Biochemist: The target is an ACB domain-containing protein from Synchytrium: MCCKRLLVRSWIGQRTPSARSIHHIKCADFIQRAPKEPAPGFKPLSNAQRLEFYAAYKQGTIGKNTTDKPGMFNLEGRYKWDAWTQLGDMTPEAAMQKYVDLAIPFLKQFAGMSDEDLDKYISTFKPESRQDEVKKLIAELKEFAATL

The starting nanobody, numbered sequentially along its chain, is: QVQLVESGGGLVQAGGSLRLSCAVSGRTSSLDAMGWFRQAPGKEREFVAGISLGDGRTYVADSAKGRFTISRDNAKNSVYLQMDSLKPEDTALYYCAARSFYFDDDLSREEYYSYWGQGTQVTVSS

In silico complex, binder last:
């Protein structure tokens, strides 16, 4: 189930998404797309933070976890399941806000990088054709982060 | 850094089979999915098949459903695309791609794939 599809469905009766829903859609899109390699002055997400994003995303898009816990041989699935379950009765709206709050400090790191550091970072991406895409993405990320 | 190297492309007659391989190296522990995309001359790049590295769930595009199978070998850090019943319209440059981060279950969104190979050519003659 895709975040964009579920969020769109949540406002189908109004045909106009709320400002909060638009921020969640953009935050989810940018977090998923953002480069995640370490760089000077850029702190990547820890495994714990990644699970927090996962849980907030699932609670915000689906709601409370009612699924069976994965078997013991699926360790990643069990970590995800536990993280989602721990949110309990948190409303989808509150979970969407939690997602935005988690995203802000990570996304704002791109706004704080110097042009020199960005050029060095971009140069590490392969193949070279990917570098132009990364440069454009970071420009979009910086512009979006300024609105937060 | 993650690096992806495709192999197994070539020339094959319609109705034939090929198996594409994607060797993954570097910082692979953060990856949550792998996918195959293709681009035919004069067309936009399109999703072919994807696999979740967490739970092994797969998704195959409608144009390839029933003919193509995606699989993985964790011991070799490799992902495979078995292509059967090939048609001339399957002729394309095939790319392996990798995605990090857990939270979006839609395997077909190419803009979410951060790492790409250089591609391997598949040509299906009639």
């Amino acid at each position: 189930m895709c975040c964009k599809r579920l969020l769109v469905r949540s406002w189908i009766g109004q045909r106009t998404p709320s400002a909060r829903s638009i921020h969640h859609i953009k935050c989810a899109d940018f977090i998923q797309r953002a480069p995640k390699e370490p760089a000077p002055g850029f702190k990547p997400l820890s495994n714990a933070q990644r699970l927090e994003f996962y849980a907030a995303y699932k609670q915000g898009t689906i709601g409370k976890n009612t699924t069976d816990k994965p078997g013991m041989f699926n360790l990643e699935g069990r970590y995800k399941w536990d993280a989602w379950t721990q949110l309990g009765d948190m409303t989808p709206e509150a979970a969407m806000q939690k997602y935005v709050d988690l995203a802000i400090p990570f996304l704002k790191q791109f706004a704080g990088m110097s042009d020199e550091d960005l050029d060095k970072y971009i140069s590490t991406f392969k193949p070279e054709s990917r570098q132009d895409e990364v440069k454009k993405l970071i420009a979009e990320l910086k512009e979006f982060a300024a609105t937060l | 850094q993650v690096q992806l190297v495709e192999s197994g492309g070539g020339l094959v007659q319609a109705g034939g089979s090929l198996r594409l391989s994607c060797a993954v190296s570097g910082r692979t522990s953060s990856l949550d999915a792998m996918g195959w995309f293709r681009q035919a001359p004069g067309k936009e790049r399109e999703f072919v098949a994807g696999i979740s590295l967490g739970d092994g769930r797969t998704y195959v595009a409608d144009s390839a459903k029933g003919r193509f199978t995606i699989s993985r070998d964790n011991a070799k850090n490799s992902v495979y695309l078995q292509m059967d019943s090939l048609k001339p319209e399957d002729t394309a440059l095939y790319y392996c791609a990798a995605r990090s981060f857990y939270f979006d279950d839609d395997l077909s969104r190419e803009e979410y794939y951060s790492y790409w190979g250089q591609g391997t050519q598949v040509t299906v003659s009639s």

Structural biologist: Every structure and binding effect we discuss is computed, and none is measured.

Biochemist: How does predicted affinity respond to Y102G?

Structural biologist: It rises, making this the incumbent. In the binder's CDR3, Y102 lies against target R50, Y54, E76 and K80, whereas glycine only grazes target Q32. Neighboring F103 gains a backbone hydrogen bond to that glutamine, so removing the ring may let the loop settle better.

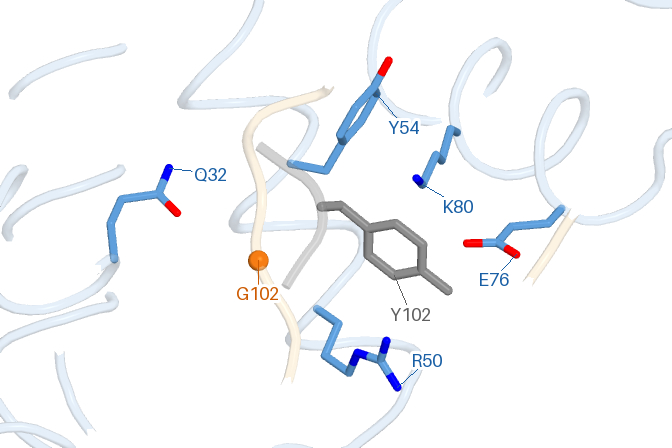
Y102G near target Q32, R50, Y54, E76 and K80, with the old side chain gray, the new one orange and target residues blue. Throughout, dashed lines are the polar contacts of just the one model drawn; some don't hold up in repeat predictions, and the text doesn't count them.

Biochemist: Would it bind better or worse after F101W+E111S+S114D?

Structural biologist: Better, by prediction, and all three CDR3 mutations carry forward. W101 keeps the nonpolar contact with target L45 and R50, and S111 sits closer against target R33. D114 trades a backbone hydrogen bond to target R130 for a salt bridge with target K36, while framework R45 pairs with target E133. The charge pairs plausibly help, but no mutation is isolated.

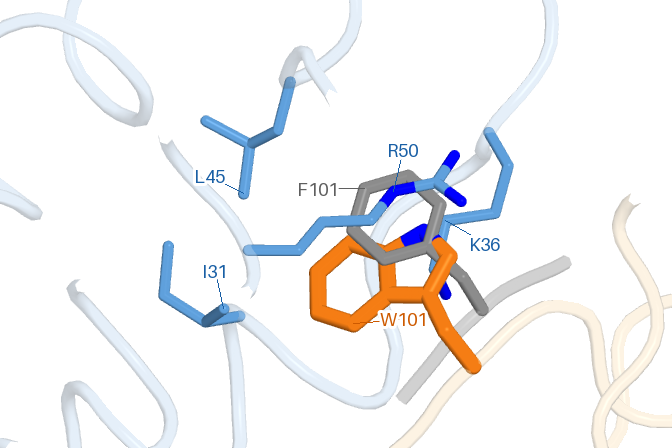
F101W beside target I31, K36, L45 and R50.

Biochemist: Would I regret ordering S30T+D104R+Y115E?

Structural biologist: Probably; predicted binding is far worse, with no reliable placement of the binder. S30 in CDR1 and D104 in CDR3 make only glancing contacts, but CDR3's Y115 hydrogen-bonds to target E37. A glutamate there might repel that partner.

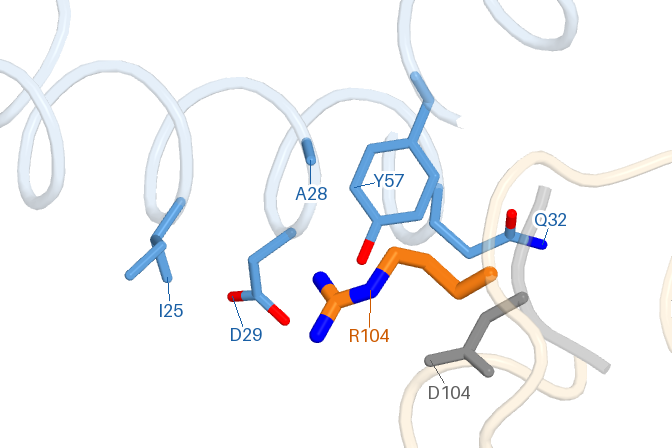
D104R near target A28, D29, Q32 and Y57.

Biochemist: Does D55F+D114E leave binding intact?

Structural biologist: No, modelled binding drops steeply. In CDR2, F55 turns a faint contact with target N74 into packing on P70, N74 and G77. E114 hydrogen-bonds to the backbone of target K36 but loses the salt bridge. The longer acid may fit poorly, though either mutation could be responsible.

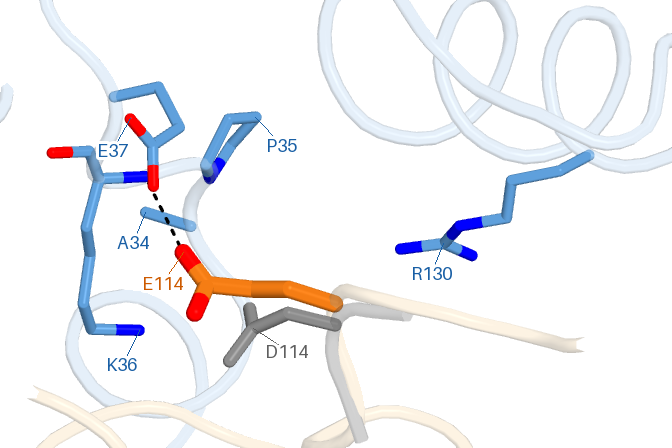
D114E near target K36, E37 and R130.

Biochemist: What does S100N do to predicted affinity?

Structural biologist: It falls. S100 in CDR3 rests against target K36, which asparagine hardly reaches. Binder F103 also loses target Y57, and framework W116 loses target R130, suggesting that the larger side chain shifts the loop.

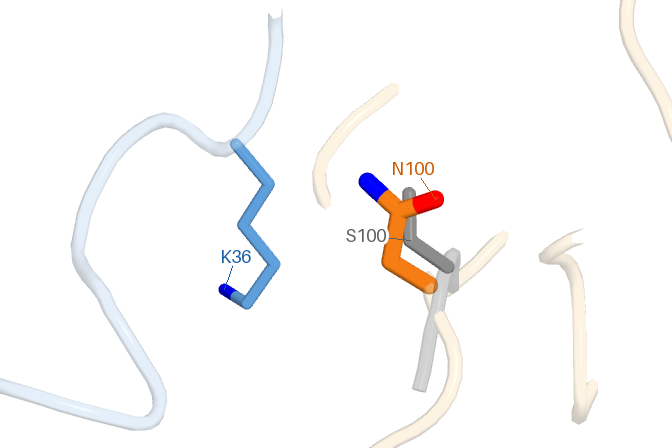
S100N beside target K36.

Biochemist: Is binding better or worse with M34V+S111E?

Structural biologist: Worse, the prediction says. Position 34 in CDR1 makes no lasting target contact with either residue, and both serine and glutamate at 111 lie against target R33. The contacts don't explain the loss.

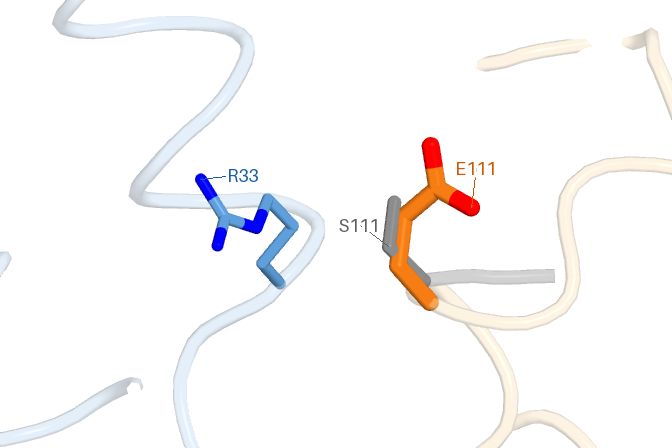
S111E beside target R33.

Biochemist: Is S30G+D114E+Y115E an order I'd regret?

Structural biologist: Likely so; expected binding is far worse, and the complex has no dependable arrangement. Besides removing S30's light touch on target R50, this alters the binder's partners for both target K36 and E37. Disturbing adjacent polar contacts could be costly.

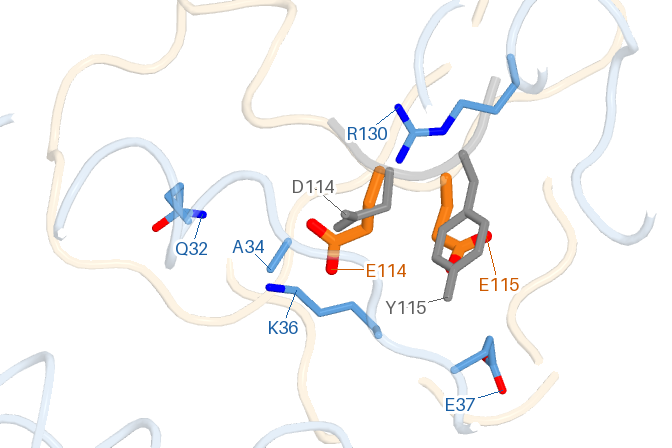
D114E+Y115E near target K36, E37 and R130.

Biochemist: Does binding survive S100N+D104G?

Structural biologist: No, it is predicted to suffer badly, and the binder's position becomes uncertain. S100N already hurts alone. D104 only brushes target Q32 and Y57, so the further loss may reflect a floppier loop with glycine there.

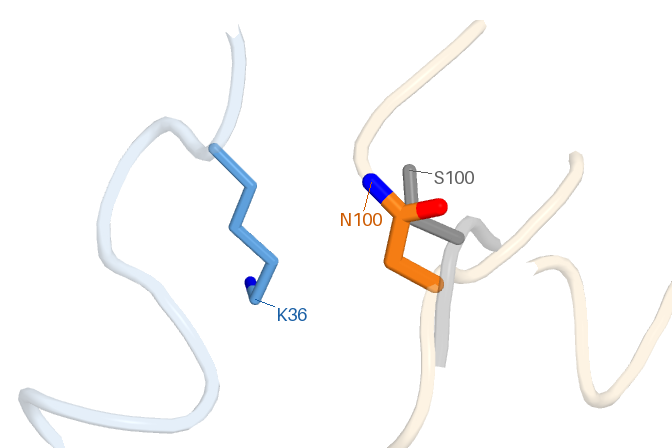
S100N next to target K36.

Biochemist: Describe the change in predicted affinity from D55S+Y115G.

Structural biologist: It falls sharply. S55 skims target N74 just as aspartate does. G115 gives up the tyrosine's hydrogen bond and packing with target E37, and binder W116 loses target R130. That makes the missing tyrosine the likelier cause.

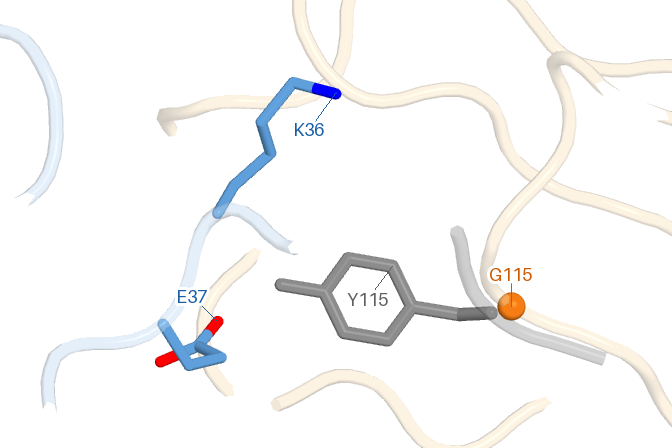
Y115G near target K36 and E37.

Biochemist: Would D32E+D105K+Y112T bind better or worse?

Structural biologist: Far worse, apparently; the model finds no convincing binding mode. D32 in CDR1 already sits near a like charge, target E76. D105K puts a positive charge where CDR3 forms a salt bridge with target K58. Y112T removes a ring that hydrogen-bonds to target D29 and covers Q32 and R33. Any of these could contribute.

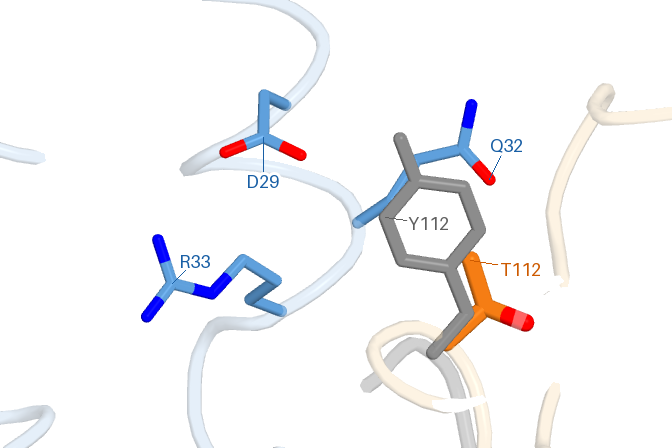
Y112T near target D29, Q32 and R33, with the variant laid onto the earlier design's pose.

Biochemist: Would I be sorry to order M34V+Y112W+D114S?

Structural biologist: Probably; computed binding weakens. V34 stays off the interface, and W112 preserves the tyrosine's contacts. S114 exchanges the salt bridge with target K36 for a backbone hydrogen bond to target R130. Losing the charge pair is a reasonable suspect, but M34V also appears in an earlier setback.

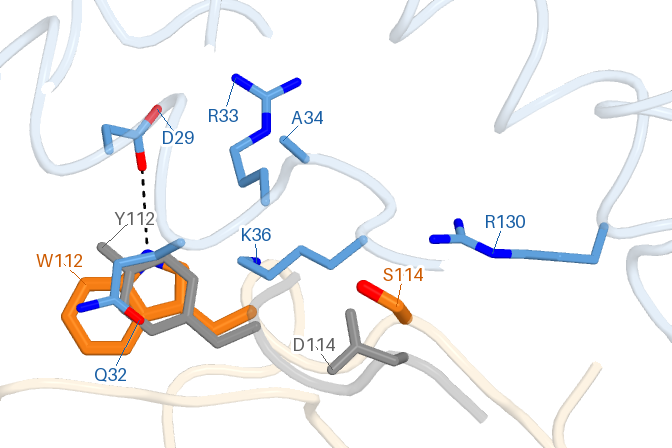
Y112W+D114S near target D29, Q32, R33, K36 and R130.

Biochemist: Does G54V preserve binding?

Structural biologist: No, it greatly impairs predicted binding. G54 in CDR2 lies just within reach of target N74 and E76. V54 gains a backbone hydrogen bond to N74, but framework Q118 loses target P127, and binder E110 approaches the like charge of target E133. Perhaps the added bulk tilts the whole nanobody.

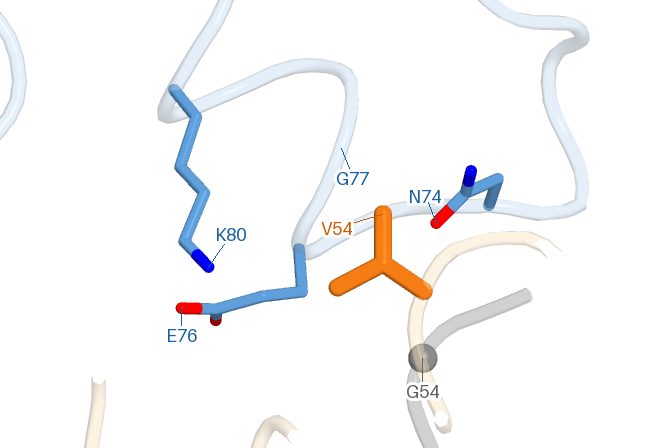
G54V near target N74, E76, G77 and K80.

Biochemist: Where does F103I+S111Q take predicted affinity?

Structural biologist: Down. F103 fills a largely aromatic pocket formed by target I31, Q32, F53, Y54, Y57 and Y99. Isoleucine keeps the backbone hydrogen bond and the three tyrosines but no longer packs on the rest. Q111 still rests on target R33, so an underfilled pocket seems the likelier cause.

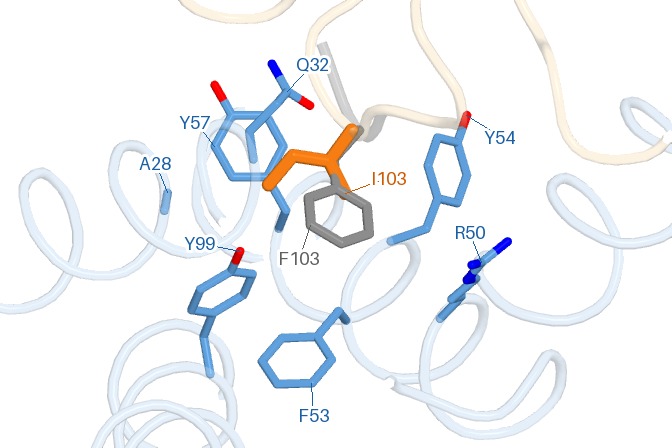
F103I among target Q32, F53, Y54, Y57 and Y99.

Biochemist: Better or worse after D55E+G102R+D105N?

Structural biologist: Far worse in the model, with no trustworthy docking. D55 has little contact to lose. However, R102 brings bulk and positive charge near target K80, and N105 removes the charge that pairs with target K58. Both look unfavorable, though neither is tested alone.

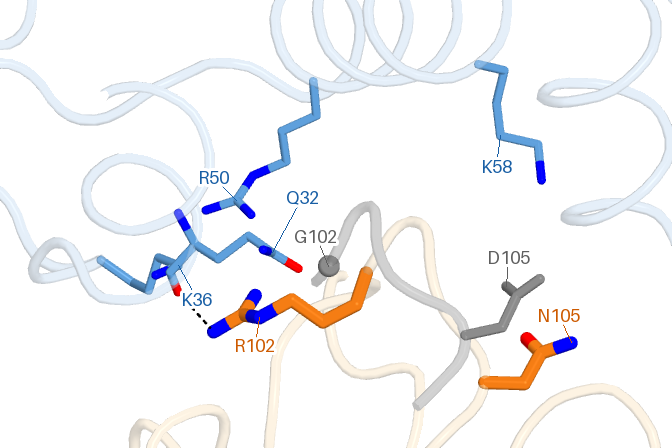
G102R+D105N near target Q32, K36, R50 and K58.

Biochemist: Would ordering M34F+W101L+G102S be a mistake?

Structural biologist: Not really; predicted binding is about the same, and the incumbent stays. F34 makes no steady contact. L101 leaves target L45, keeps R50 and reaches L51, E76 and K80, while S102 hydrogen-bonds to target Q32 and K80. These gains may offset F103 losing its backbone hydrogen bond and some pocket contacts.

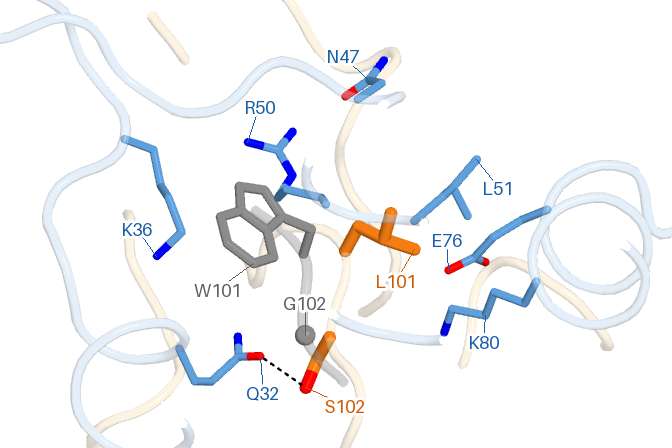
W101L+G102S near target Q32, R50, L51, E76 and K80.

Biochemist: Does W101L+G102S+D104G leave binding intact?

Structural biologist: No, expected binding declines. This time L101 rests on just target R50 and K80, and S102 and G104 make only fleeting contacts. F103 again loses its hydrogen bond to target Q32, now with little compensation. The difference from the previous round could come from adding D104G or omitting M34F.

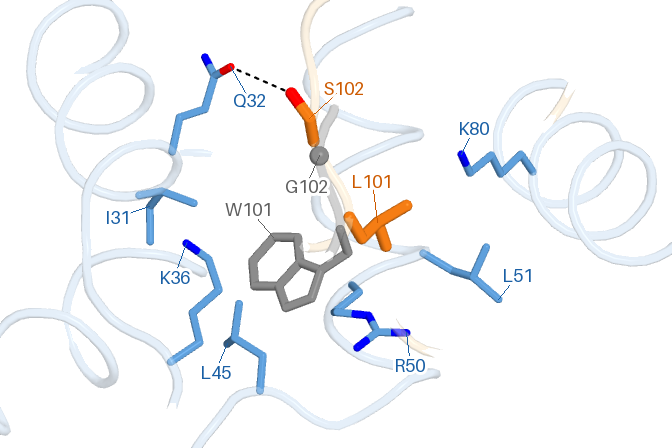
W101L+G102S near target Q32, L45, R50 and K80.

Biochemist: What happens to predicted affinity with S100A+E110D?

Structural biologist: It rises, giving a new incumbent. A100 lies against target K36 as serine does, and neither acid at CDR3 position 110 holds a target contact. Alanine may suit the lysine's nonpolar stem, but the contacts don't show which mutation helps.

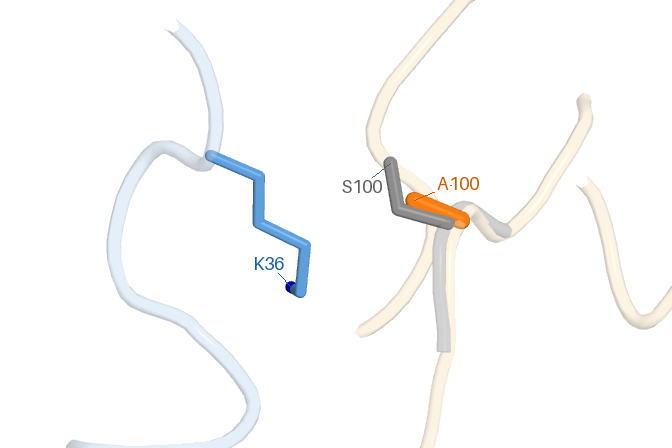
S100A beside target K36.

Biochemist: Which design is best overall?

Structural biologist: That one, carrying S100A+F101W+Y102G+E110D+E111S+S114D. It is predicted to bind far better than the start, with moderate confidence in the interface. Its sequence is: QVQLVESGGGLVQAGGSLRLSCAVSGRTSSLDAMGWFRQAPGKEREFVAGISLGDGRTYVADSAKGRFTISRDNAKNSVYLQMDSLKPEDTALYYCAARAWGFDDDLSRDSYYDYWGQGTQVTVSS

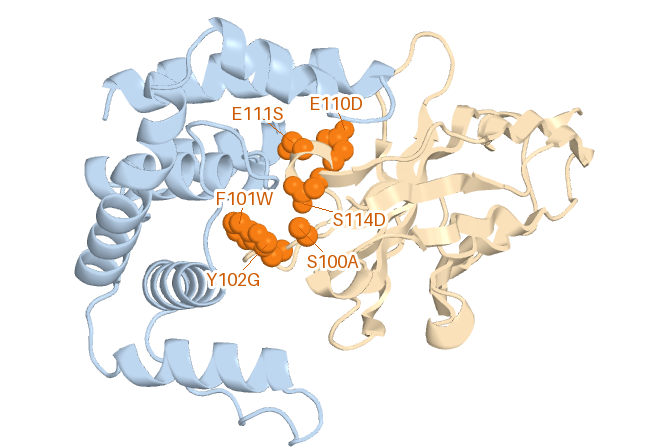
The final complex, with the target pale blue, the binder pale orange and side chains that differ from the start as orange spheres.

Biochemist: So what does this target want from a binder?

Structural biologist: The predictions favor an interface carried by CDR3. They keep phenylalanine at 103 in the target's aromatic pocket, and a large hydrophobic residue at 101 against target L45 and R50. Tyrosines at 112 and 115 offer packing and hydrogen bonds to target D29 and E37, and aspartate at 114 pairs with target K36. Framework R45, W116 and Q118 add support at target E133, R130 and P127.

Small side chains are favored at binder positions 54, 100 and 102. The clearest things to avoid are valine at 54, asparagine at 100 and tyrosine at 102, each compared in isolation. Combined mutations also argue, less firmly, against shrinking the aromatics at 103, 112 and 115 or replacing the aspartates at 104, 105 and 114.